# Substitutions in a minibinder modelled against a Parvibacter caecicola acyl-CoA synthetase

The target was a sequence, possibly a single domain, from the acyl-CoA synthetase (AMP-forming)/AMP-acid ligase II of Parvibacter caecicola. Its site combined helix, strand and loop residues in a largely hydrophobic surface with a few charged side chains.

Target sequence: MTYLEEDAQRHPEKCAVEEESRSCSYGELLQLSRCVGSALAAAGARGRAVMVFMEKGIDALAVMMGALQAGAFYVPVDPHIPAERLTLIAGVLEDPIVVVSEETAGLANEAMGGGFC

Starting 88-residue minibinder: GGSSELKRFLEVLEEIFDEPLSFDDVLEKVNKAVGSQYEHIFNSPNEKEVVAFIKFSQKLARKIQKDRKKPSREELRELREEFLSELQ

This is the structural model for those sequences.
């Protein structure tokens, strides 16, 4: 069941997620997640782990929802964990897709050596 | 700690697999249950717990996805035993 789709139908203009710099309606979140899901599917995410390495917020939620739509397994990782711990987590995951933000791309590259989305 | 929380998590998984759910519902519920554990697991000082949890979660999700059905109770038992052995 997709509770977001139900909320989007009843309250399409209602804010579902709010960040300091922006907000997102339920309908907008659903659309974003579908775009991300399509991109992840095209990248071969089905059956793989999708590491969501970014701050909590609109984009992280959309990536997690998109990963489910692509038939993937999501792993949300707080970008503030020690680099040592990030390296451990990344080393255990088998062939993950790593999704980053502009703010976290550098940290991910240091821990995992690049080659991520 | 972590052992009583992990025991409850495993019980929740068994409840999910006992329900007559569609494939999409099973995968969604499993991801949600696993996701609820990430914050405390990733911050656990016990690295074996972190590794064991990630390995278990990944194997479980891949099995459901590849088989396109929920695992049998026997298959879940095998995965659970492997998970618990990794904690030692």
């Amino acid at each position: 069941m997709t509770y977001l789709e139900e909320d989007a139908q009843r309250h399409p203009e209602k804010c579902a997620v709010e960040e300091e710099s922006r907000s997102c309606s339920y309908g907008e979140l659903l659309q974003l997640s579908r775009c991300v899901g399509s991109a992840l599917a095209a990248a071969g995410a089905r059956g793989r782990a999708v590491m969501v390495f970014m701050e909590k917020g609109i984009d992280a939620l959309a990536v997690m929802m998109g990963a489910l739509q692509a038939g993937a397994f999501y792993v949300p990782v707080d970008p503030h964990i020690p680099a040592e711990r990030l390296t451990l987590i990344a080393g255990v995951l088998e062939d993950p897709i790593v999704v980053v933000s502009e703010e976290t791309a550098g940290l991910a590259n240091e821990a995992m050596g690049g080659g991520f989305c | 700690g972590g052992s009583s929380e992990l025991k409850r998590f495993l019980e929740v998984l068994e409840e999910i697999f006992d329900e007559p759910l569609s494939f999409d519902d099973v995968l969604e519920k499993v991801n949600k249950a696993v996701g609820s554990q990430y914050e405390h697991i990733f911050n656990s000082p016990n690295e074996k717990e972190v590794v064991a949890f990630i390995k278990f979660s990944q194997k479980l999700a891949r099995k459901i996805q590849k088989d396109r059905k929920k695992p049998s109770r026997e298959e879940l038992r095998e995965l659970r035993e492997e998970f618990l052995s990794e904690l030692q």

The binder's second helix lay along target Leu68 and the Tyr74–Pro76 strand. Its third helix covered target Leu88, Ile89 and Val92 and extended to Phe73 and Glu94. Nothing was measured: all structures and outcomes came from computational prediction.

Each mutant carried binder substitutions and was compared with the working design, the best sequence up to that point.

## 1. Ile54→Leu

Ile54→Leu was computed to be favorable. At this third-helix position, leucine still touched target Ile89 and Val92 but no longer Leu93, while binder Phe42 gained target Ile81 and binder Glu28 reached target Leu68. Leucine may have suited the helix and its hydrophobic surroundings better than the β-branched isoleucine. The mutant became the working design.

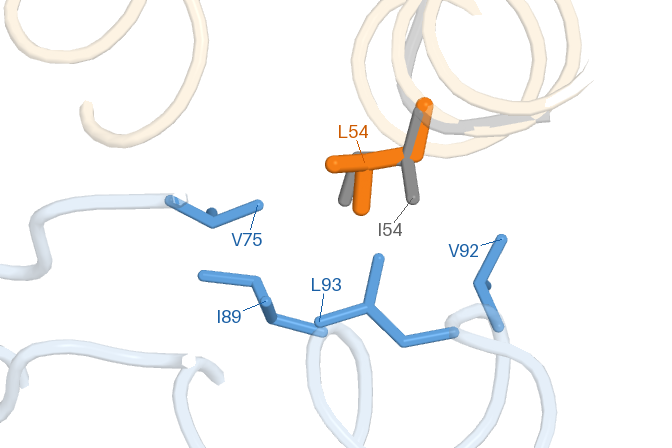
Ile54→Leu beside target Ile89, Val92 and Leu93, with the old side chain gray, the new one orange and target residues blue. Only one of the repeated predictions is pictured each time, with dashes for its possible hydrogen bonds; only those that persist from model to model count as bonds in the text.

## 2. Glu39→Leu and Glu47→Leu

With Glu39→Leu and Glu47→Leu, the design ranked far lower. Binder Glu39 had grazed target Lys56 from the second helix, and Glu47 had rested on target Leu88 from the third. The mutant could not be placed reliably on the target, so contacts offered no explanation, and it was dropped.

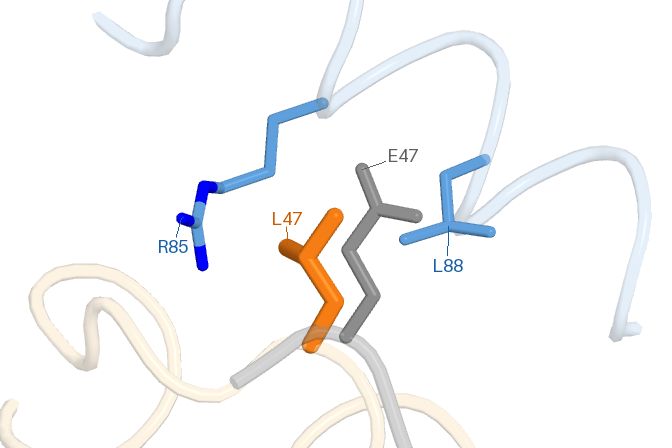
Glu47→Leu with target Arg85 and Leu88.

## 3. Gln58→Trp

Gln58→Trp was predicted to be strongly deleterious. The third-helix glutamine had lain against target Phe73 and Leu93 and hydrogen-bonded to the backbone of Val92 and Glu94. No dependable binding mode emerged with tryptophan, whose bulky ring probably could not reproduce that polar fit. Gln58 was retained.

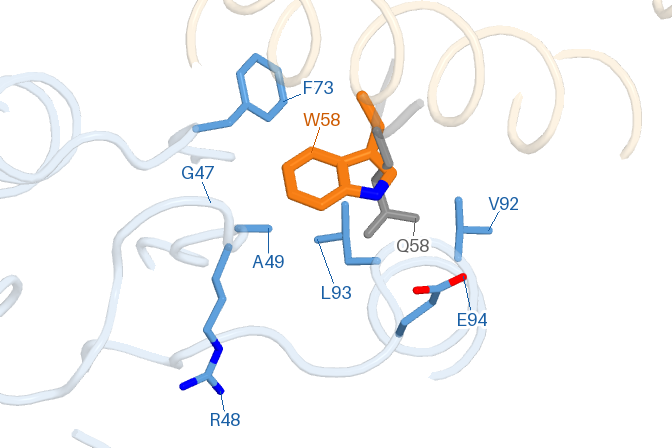
Gln58→Trp among target Phe73, Val92, Leu93 and Glu94.

## 4. Asn31→Ile and Ser44→Gln

The mutant carrying Asn31→Ile and Ser44→Gln scored far below the working design. In the second helix, isoleucine preserved contact with target Leu68 and Phe73 but lost Tyr74, including the asparagine's hydrogen bond to its backbone. Loop residue 44 kept its backbone hydrogen bond to target Arg85. The missing polar group at 31 was a plausible but unisolated cause, and neither substitution was kept.

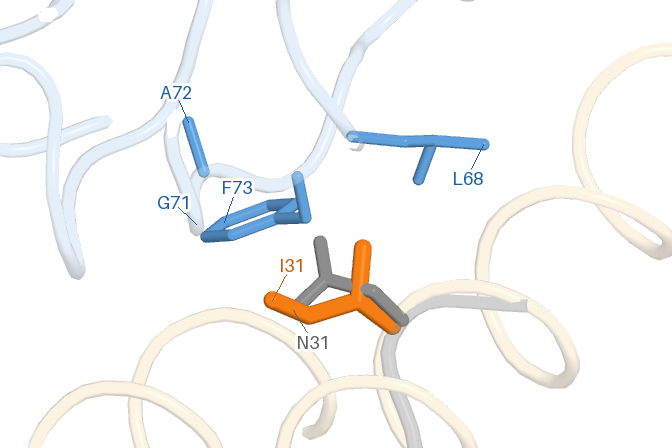
Asn31→Ile near target Leu68 and Phe73, with the old binder laid onto the new pose.

## 5. Glu28→Ile and Gly35→Ala

Together, Glu28→Ile and Gly35→Ala were expected to enhance affinity. Both lay in the second helix. Alanine met target Pro76, where glycine had made no stable contact, whereas Ile28 only brushed the target Leu68 that glutamate had touched. Binder Leu27 now reached Leu68, and binder Gln65 hydrogen-bonded to the target backbone at Leu68 and Ala72, although Asn31 lost its bond to target Tyr74. Alanine may have filled a small gap and steadied the helix, but its contribution was not tested separately. Both substitutions were carried forward.

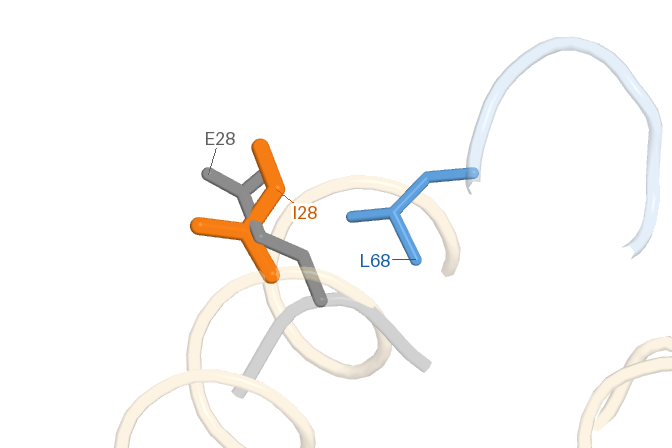
Glu28→Ile next to target Leu68.

## 6. Asn31→Ile and Phe42→Leu

Combining Asn31→Ile with Phe42→Leu was computed to be highly unfavorable. Ile31 again lost target Tyr74. Phe42, in the second helix, had nestled among target Val75, Val77 and Ile89, but leucine retained only the backbone hydrogen bond to Arg85. Weaker packing at either position could have been responsible, and the pair was discarded.

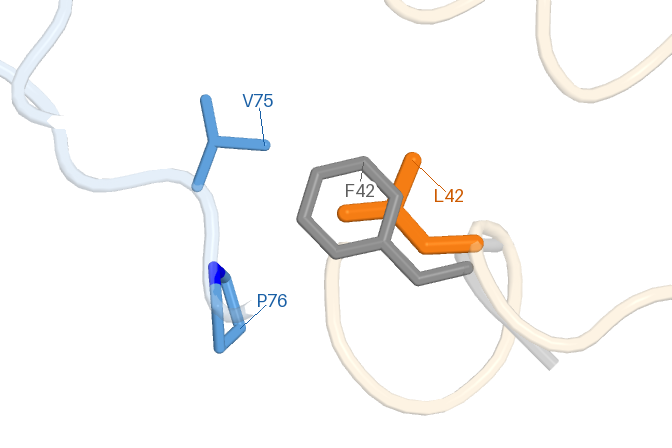
Phe42→Leu near target Val75 and Pro76, with the old binder superimposed on the new pose.

## 7. Pro45→Gly and Gln65→Leu

Pro45→Gly with Gln65→Leu was predicted to be roughly neutral. In the loop, Gly45 formed a backbone hydrogen bond to target Arg85, which proline had hardly touched, while binder Ser44 lost its own. In the third helix, Leu65 gave up the glutamine's bonds to the target backbone, stayed against Gly71 and Ala72, and added Phe73. Gains and losses may have cancelled, and the working design was unchanged.

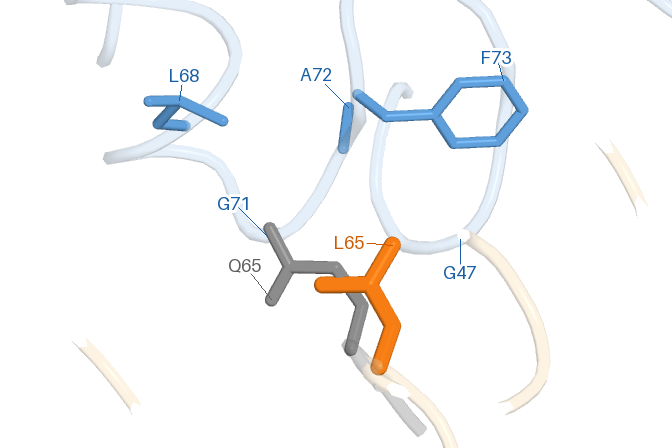
Gln65→Leu with target Leu68, Gly71, Ala72 and Phe73.

## 8. Phe42→Tyr and Leu54→Asp

A large drop in rank followed Phe42→Tyr and Leu54→Asp. Both original side chains had occupied the hydrophobic patch around target Ile89, and the mutant's placement was too uncertain to interpret. Burying a carboxylate there would probably be costly, though the added hydroxyl could also have contributed. Neither was adopted.

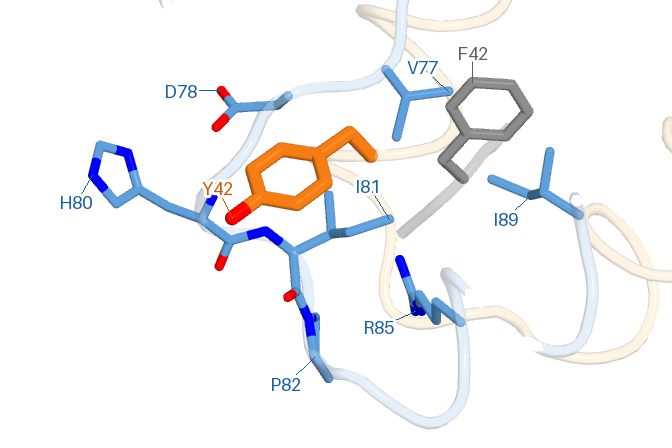
Phe42→Tyr amid target Val77, Ile81, Arg85 and Ile89.

## 9. Val51→Leu

Val51→Leu was expected to reduce affinity sharply. The third-helix valine had touched target Val92, and leucine reached Leu88 as well, but binder Phe42 lost target Val75. The longer side chain may have pushed neighboring residues out of position despite extending its own contact. Valine stayed.

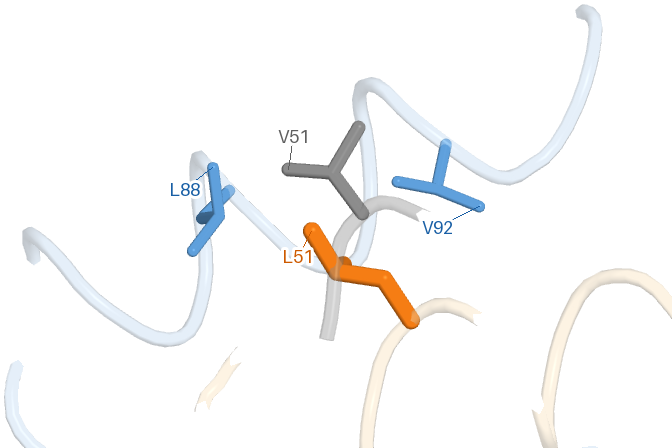
Val51→Leu facing target Leu88 and Val92.

## 10. Tyr38→Trp and Lys55→Asp

Tyr38→Trp plus Lys55→Asp ranked much lower. Tryptophan covered target Val75 and Pro76 from the second helix, as tyrosine had, and third-helix residue 55 remained marginal to target Val92. Nearby, binder Ala35 lost target Pro76 and Phe42 exchanged Val75 for Pro76. The larger ring may have shifted the helix, but the charge reversal could not be excluded as a cause. The mutant was set aside.

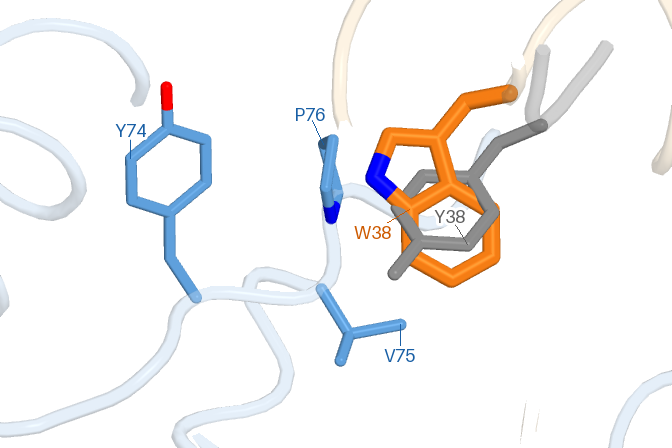
Tyr38→Trp over target Tyr74, Val75 and Pro76.

## 11. Phe42→Val and Leu54→Met

The pairing of Phe42→Val and Leu54→Met scored below the working design. Valine kept the backbone bond to target Arg85 but lost Val75, Val77 and Ile89. Methionine added target Val75 and Leu93 to the contacts leucine had made. Its reach apparently did not compensate for the missing ring, and neither change was retained.

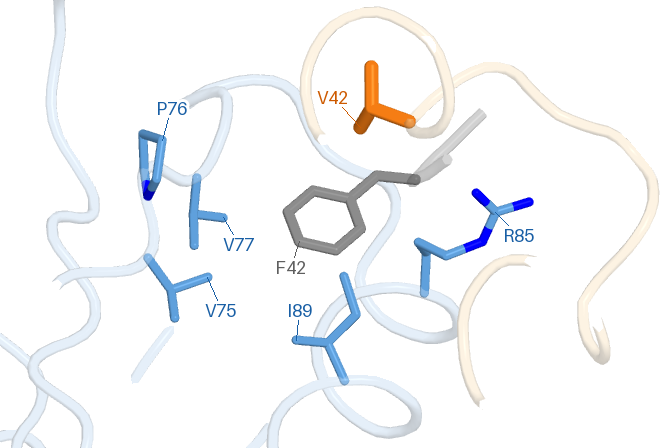
Phe42→Val with target Val75, Val77, Arg85 and Ile89.

## 12. Phe42→Trp

On its own, Phe42→Trp was computed to be unfavorable. Tryptophan preserved the phenylalanine's contacts, added target Ile81 and hydrogen-bonded to the Pro76 backbone, while binder Gln65 lost its bond to target Leu68. These contacts did not readily explain the decline, though the pocket may have fitted phenylalanine more closely. Phe42 remained.

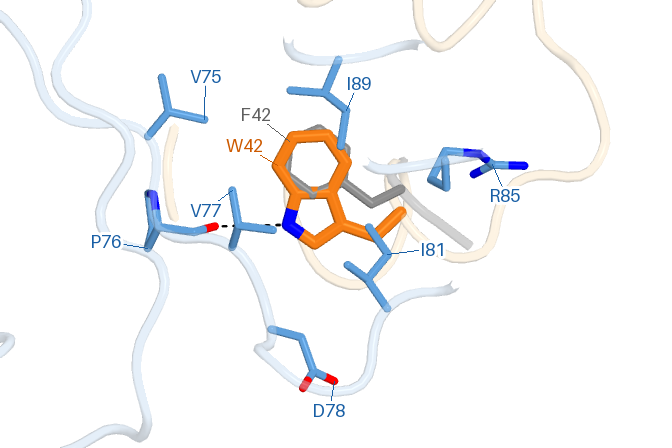
Phe42→Trp surrounded by target Val75, Pro76, Val77, Ile81 and Ile89.

## 13. Val51→Ile and Lys55→Phe

Val51→Ile together with Lys55→Phe was predicted to be severely deleterious. Val51 had rested on target Val92, with Lys55 at the fringe, and the mutant yielded no trustworthy complex. Crowding near Val92 would agree with mutant 9, but either substitution could have been responsible. Both were rejected.

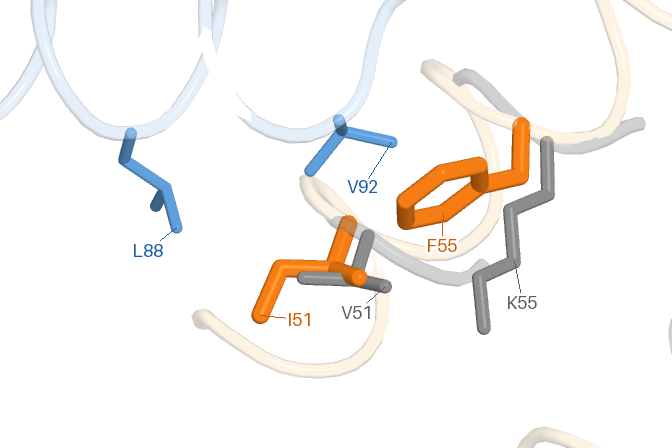
Val51→Ile and Lys55→Phe near target Leu88 and Val92, with the mutant laid onto the earlier design's pose.

## 14. Glu39→Met and Phe42→Leu

Glu39→Met and Phe42→Leu were jointly expected to reduce affinity. Methionine lost the salt bridge that Glu39 made with target Lys56 in the working design. Leu42 held target Ile89 and the backbone bond to Arg85 but not Val75 or Val77. Lost charge pairing and an underfilled pocket were both plausible causes, and the working design stood.

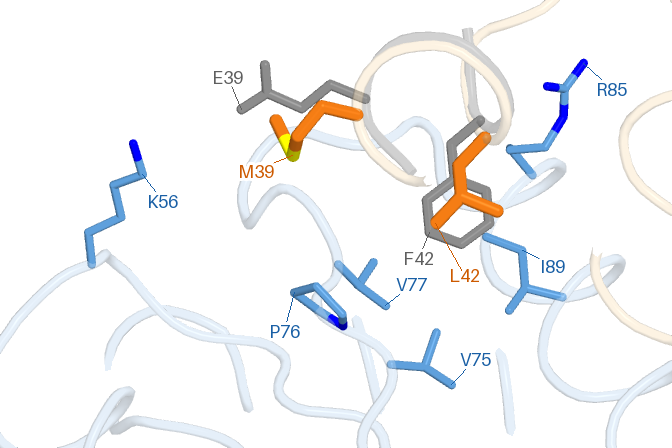
Phe42→Leu and Glu39→Met with target Lys56, Val75, Val77 and Ile89.

## 15. Ala35→Leu and Val50→Leu

Introducing Ala35→Leu and Val50→Leu lowered the rank substantially. Leu35 touched target Tyr74 as well as Pro76, and third-helix residue 50 moved from target Leu88 to Arg85 and Ile89. Binder Phe42 lost target Val75, and the backbone bond to Arg85 passed to binder Ile41. The added bulk seemed to have displaced the interface, and the pair was not kept.

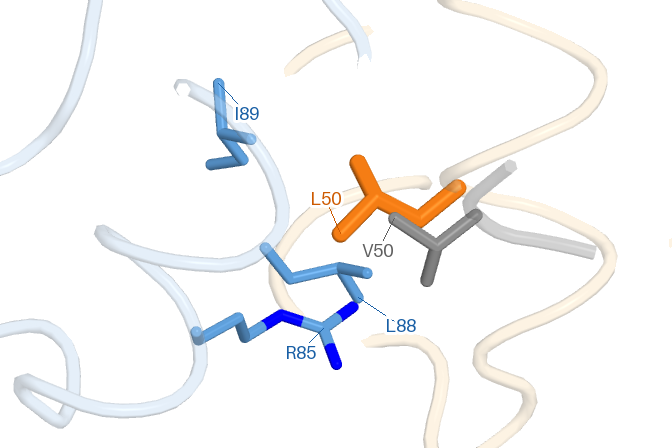
Val50→Leu beside target Arg85, Leu88 and Ile89.

## 16. Arg62→Glu

Arg62→Glu scored far below the working design. From the third helix, arginine had formed a salt bridge with target Glu94 and a hydrogen bond to the Gly47 backbone. Glutamate lost these and brought a negative charge close to Glu94, probably turning attraction into repulsion. Arg62 was preserved.

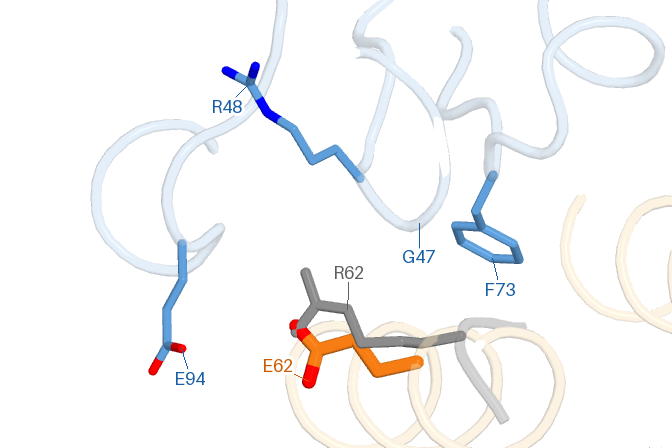
Arg62→Glu near target Gly47, Phe73 and Glu94.

## 17. Leu27→Phe and Glu47→Leu

Leu27→Phe with Glu47→Leu left the rank essentially unchanged. Phe27, in the second helix, added target Ala72 to the existing Leu68 contact, while Leu47 only skimmed target Arg85 and the Leu88 that glutamate had lain against. Binder Gln65 lost its bonds to the target backbone. Leu47 was thus tolerated here, suggesting that it alone did not explain mutant 2. Neither substitution was carried forward.

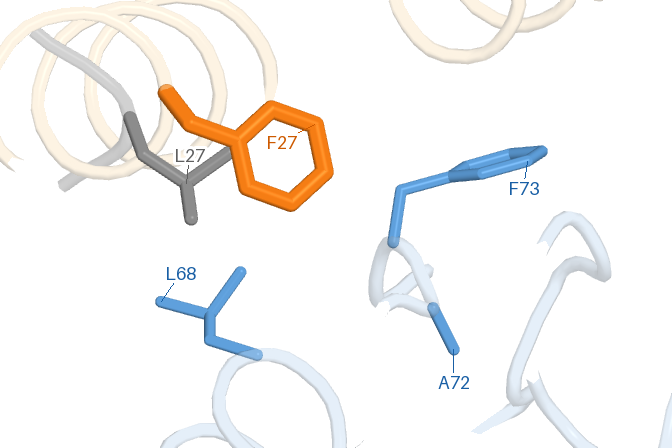
Leu27→Phe with target Leu68, Ala72 and Phe73.

## 18. Asp24→Pro and Gln65→Leu

Asp24→Pro combined with Gln65→Leu was predicted to be strongly beneficial. Residue 24 made no lasting target contact before or after. Leu65 again traded hydrogen bonds for a nonpolar fit against target Gly71, Ala72 and Phe73. Binder Asn31 and Gln58 regained bonds to the backbone of target Tyr74 and Val92, respectively. Proline may have stabilized the start of the second helix, but Leu65 had appeared only in pairs, including the neutral mutant 7, so credit could not be assigned. Both substitutions were kept.

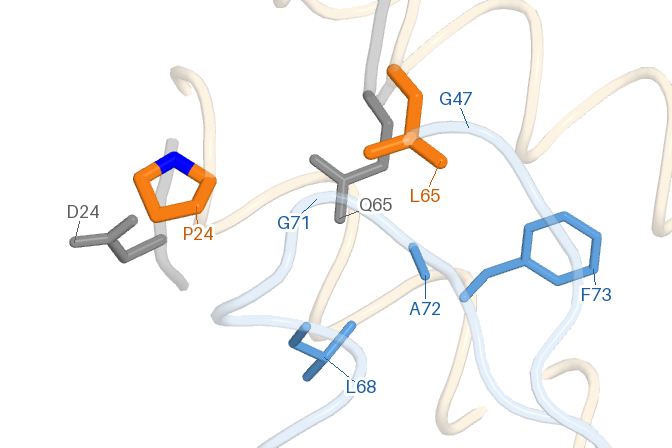
Gln65→Leu against target Gly71, Ala72 and Phe73, with Asp24→Pro as the accompanying substitution.

## Final design and preferences of the site

Mutant 18 was the best design overall, ranking far above the start with a confidently predicted interface. It carried Asp24→Pro, Glu28→Ile, Gly35→Ala, Ile54→Leu and Gln65→Leu.

Final sequence: GGSSELKRFLEVLEEIFDEPLSFPDVLIKVNKAVASQYEHIFNSPNEKEVVAFLKFSQKLARKILKDRKKPSREELRELREEFLSELQ

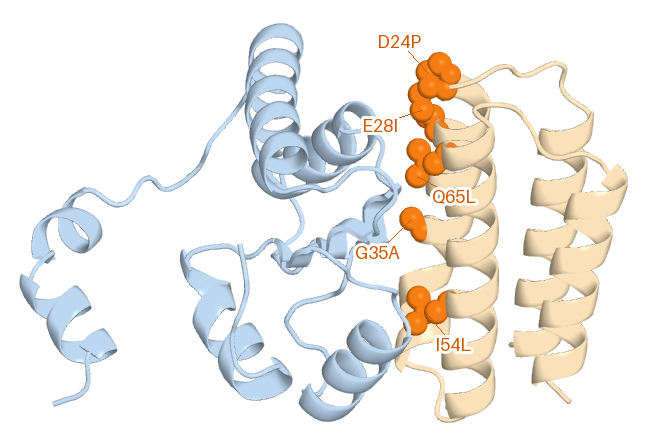
The final complex, with the target pale blue, the binder pale orange and side chains differing from the start as orange spheres.

The predictions favored a closely fitted hydrophobic center: binder Phe42 against target Val75, Val77 and Ile89, Leu54 against Ile89 and Val92, and compact valines at 50 and 51 on the target's Arg85–Val92 helix. Binder Ala35 and Tyr38 covered target Pro76, with Leu27 on Leu68 and Leu65 on Phe73, although support for these came from paired substitutions.

Around that center, the predictions favored specific polar partners: binder Gln58 for the target backbone at Val92 and Glu94, positively charged Arg62 for Glu94 and, less certainly, Asn31 for the Tyr74 backbone. Binder backbone near 42 and 44 engaged target Arg85.

The clearest changes to avoid were extra bulk at binder 42, 51 or 58 and a negative charge at 62. Smaller residues at 42, aspartate at 54 and larger residues at 35, 38 or 50 also fared poorly, though only in combination. Side chains of matching size and polarity generally ranked above those that merely reached more of the target.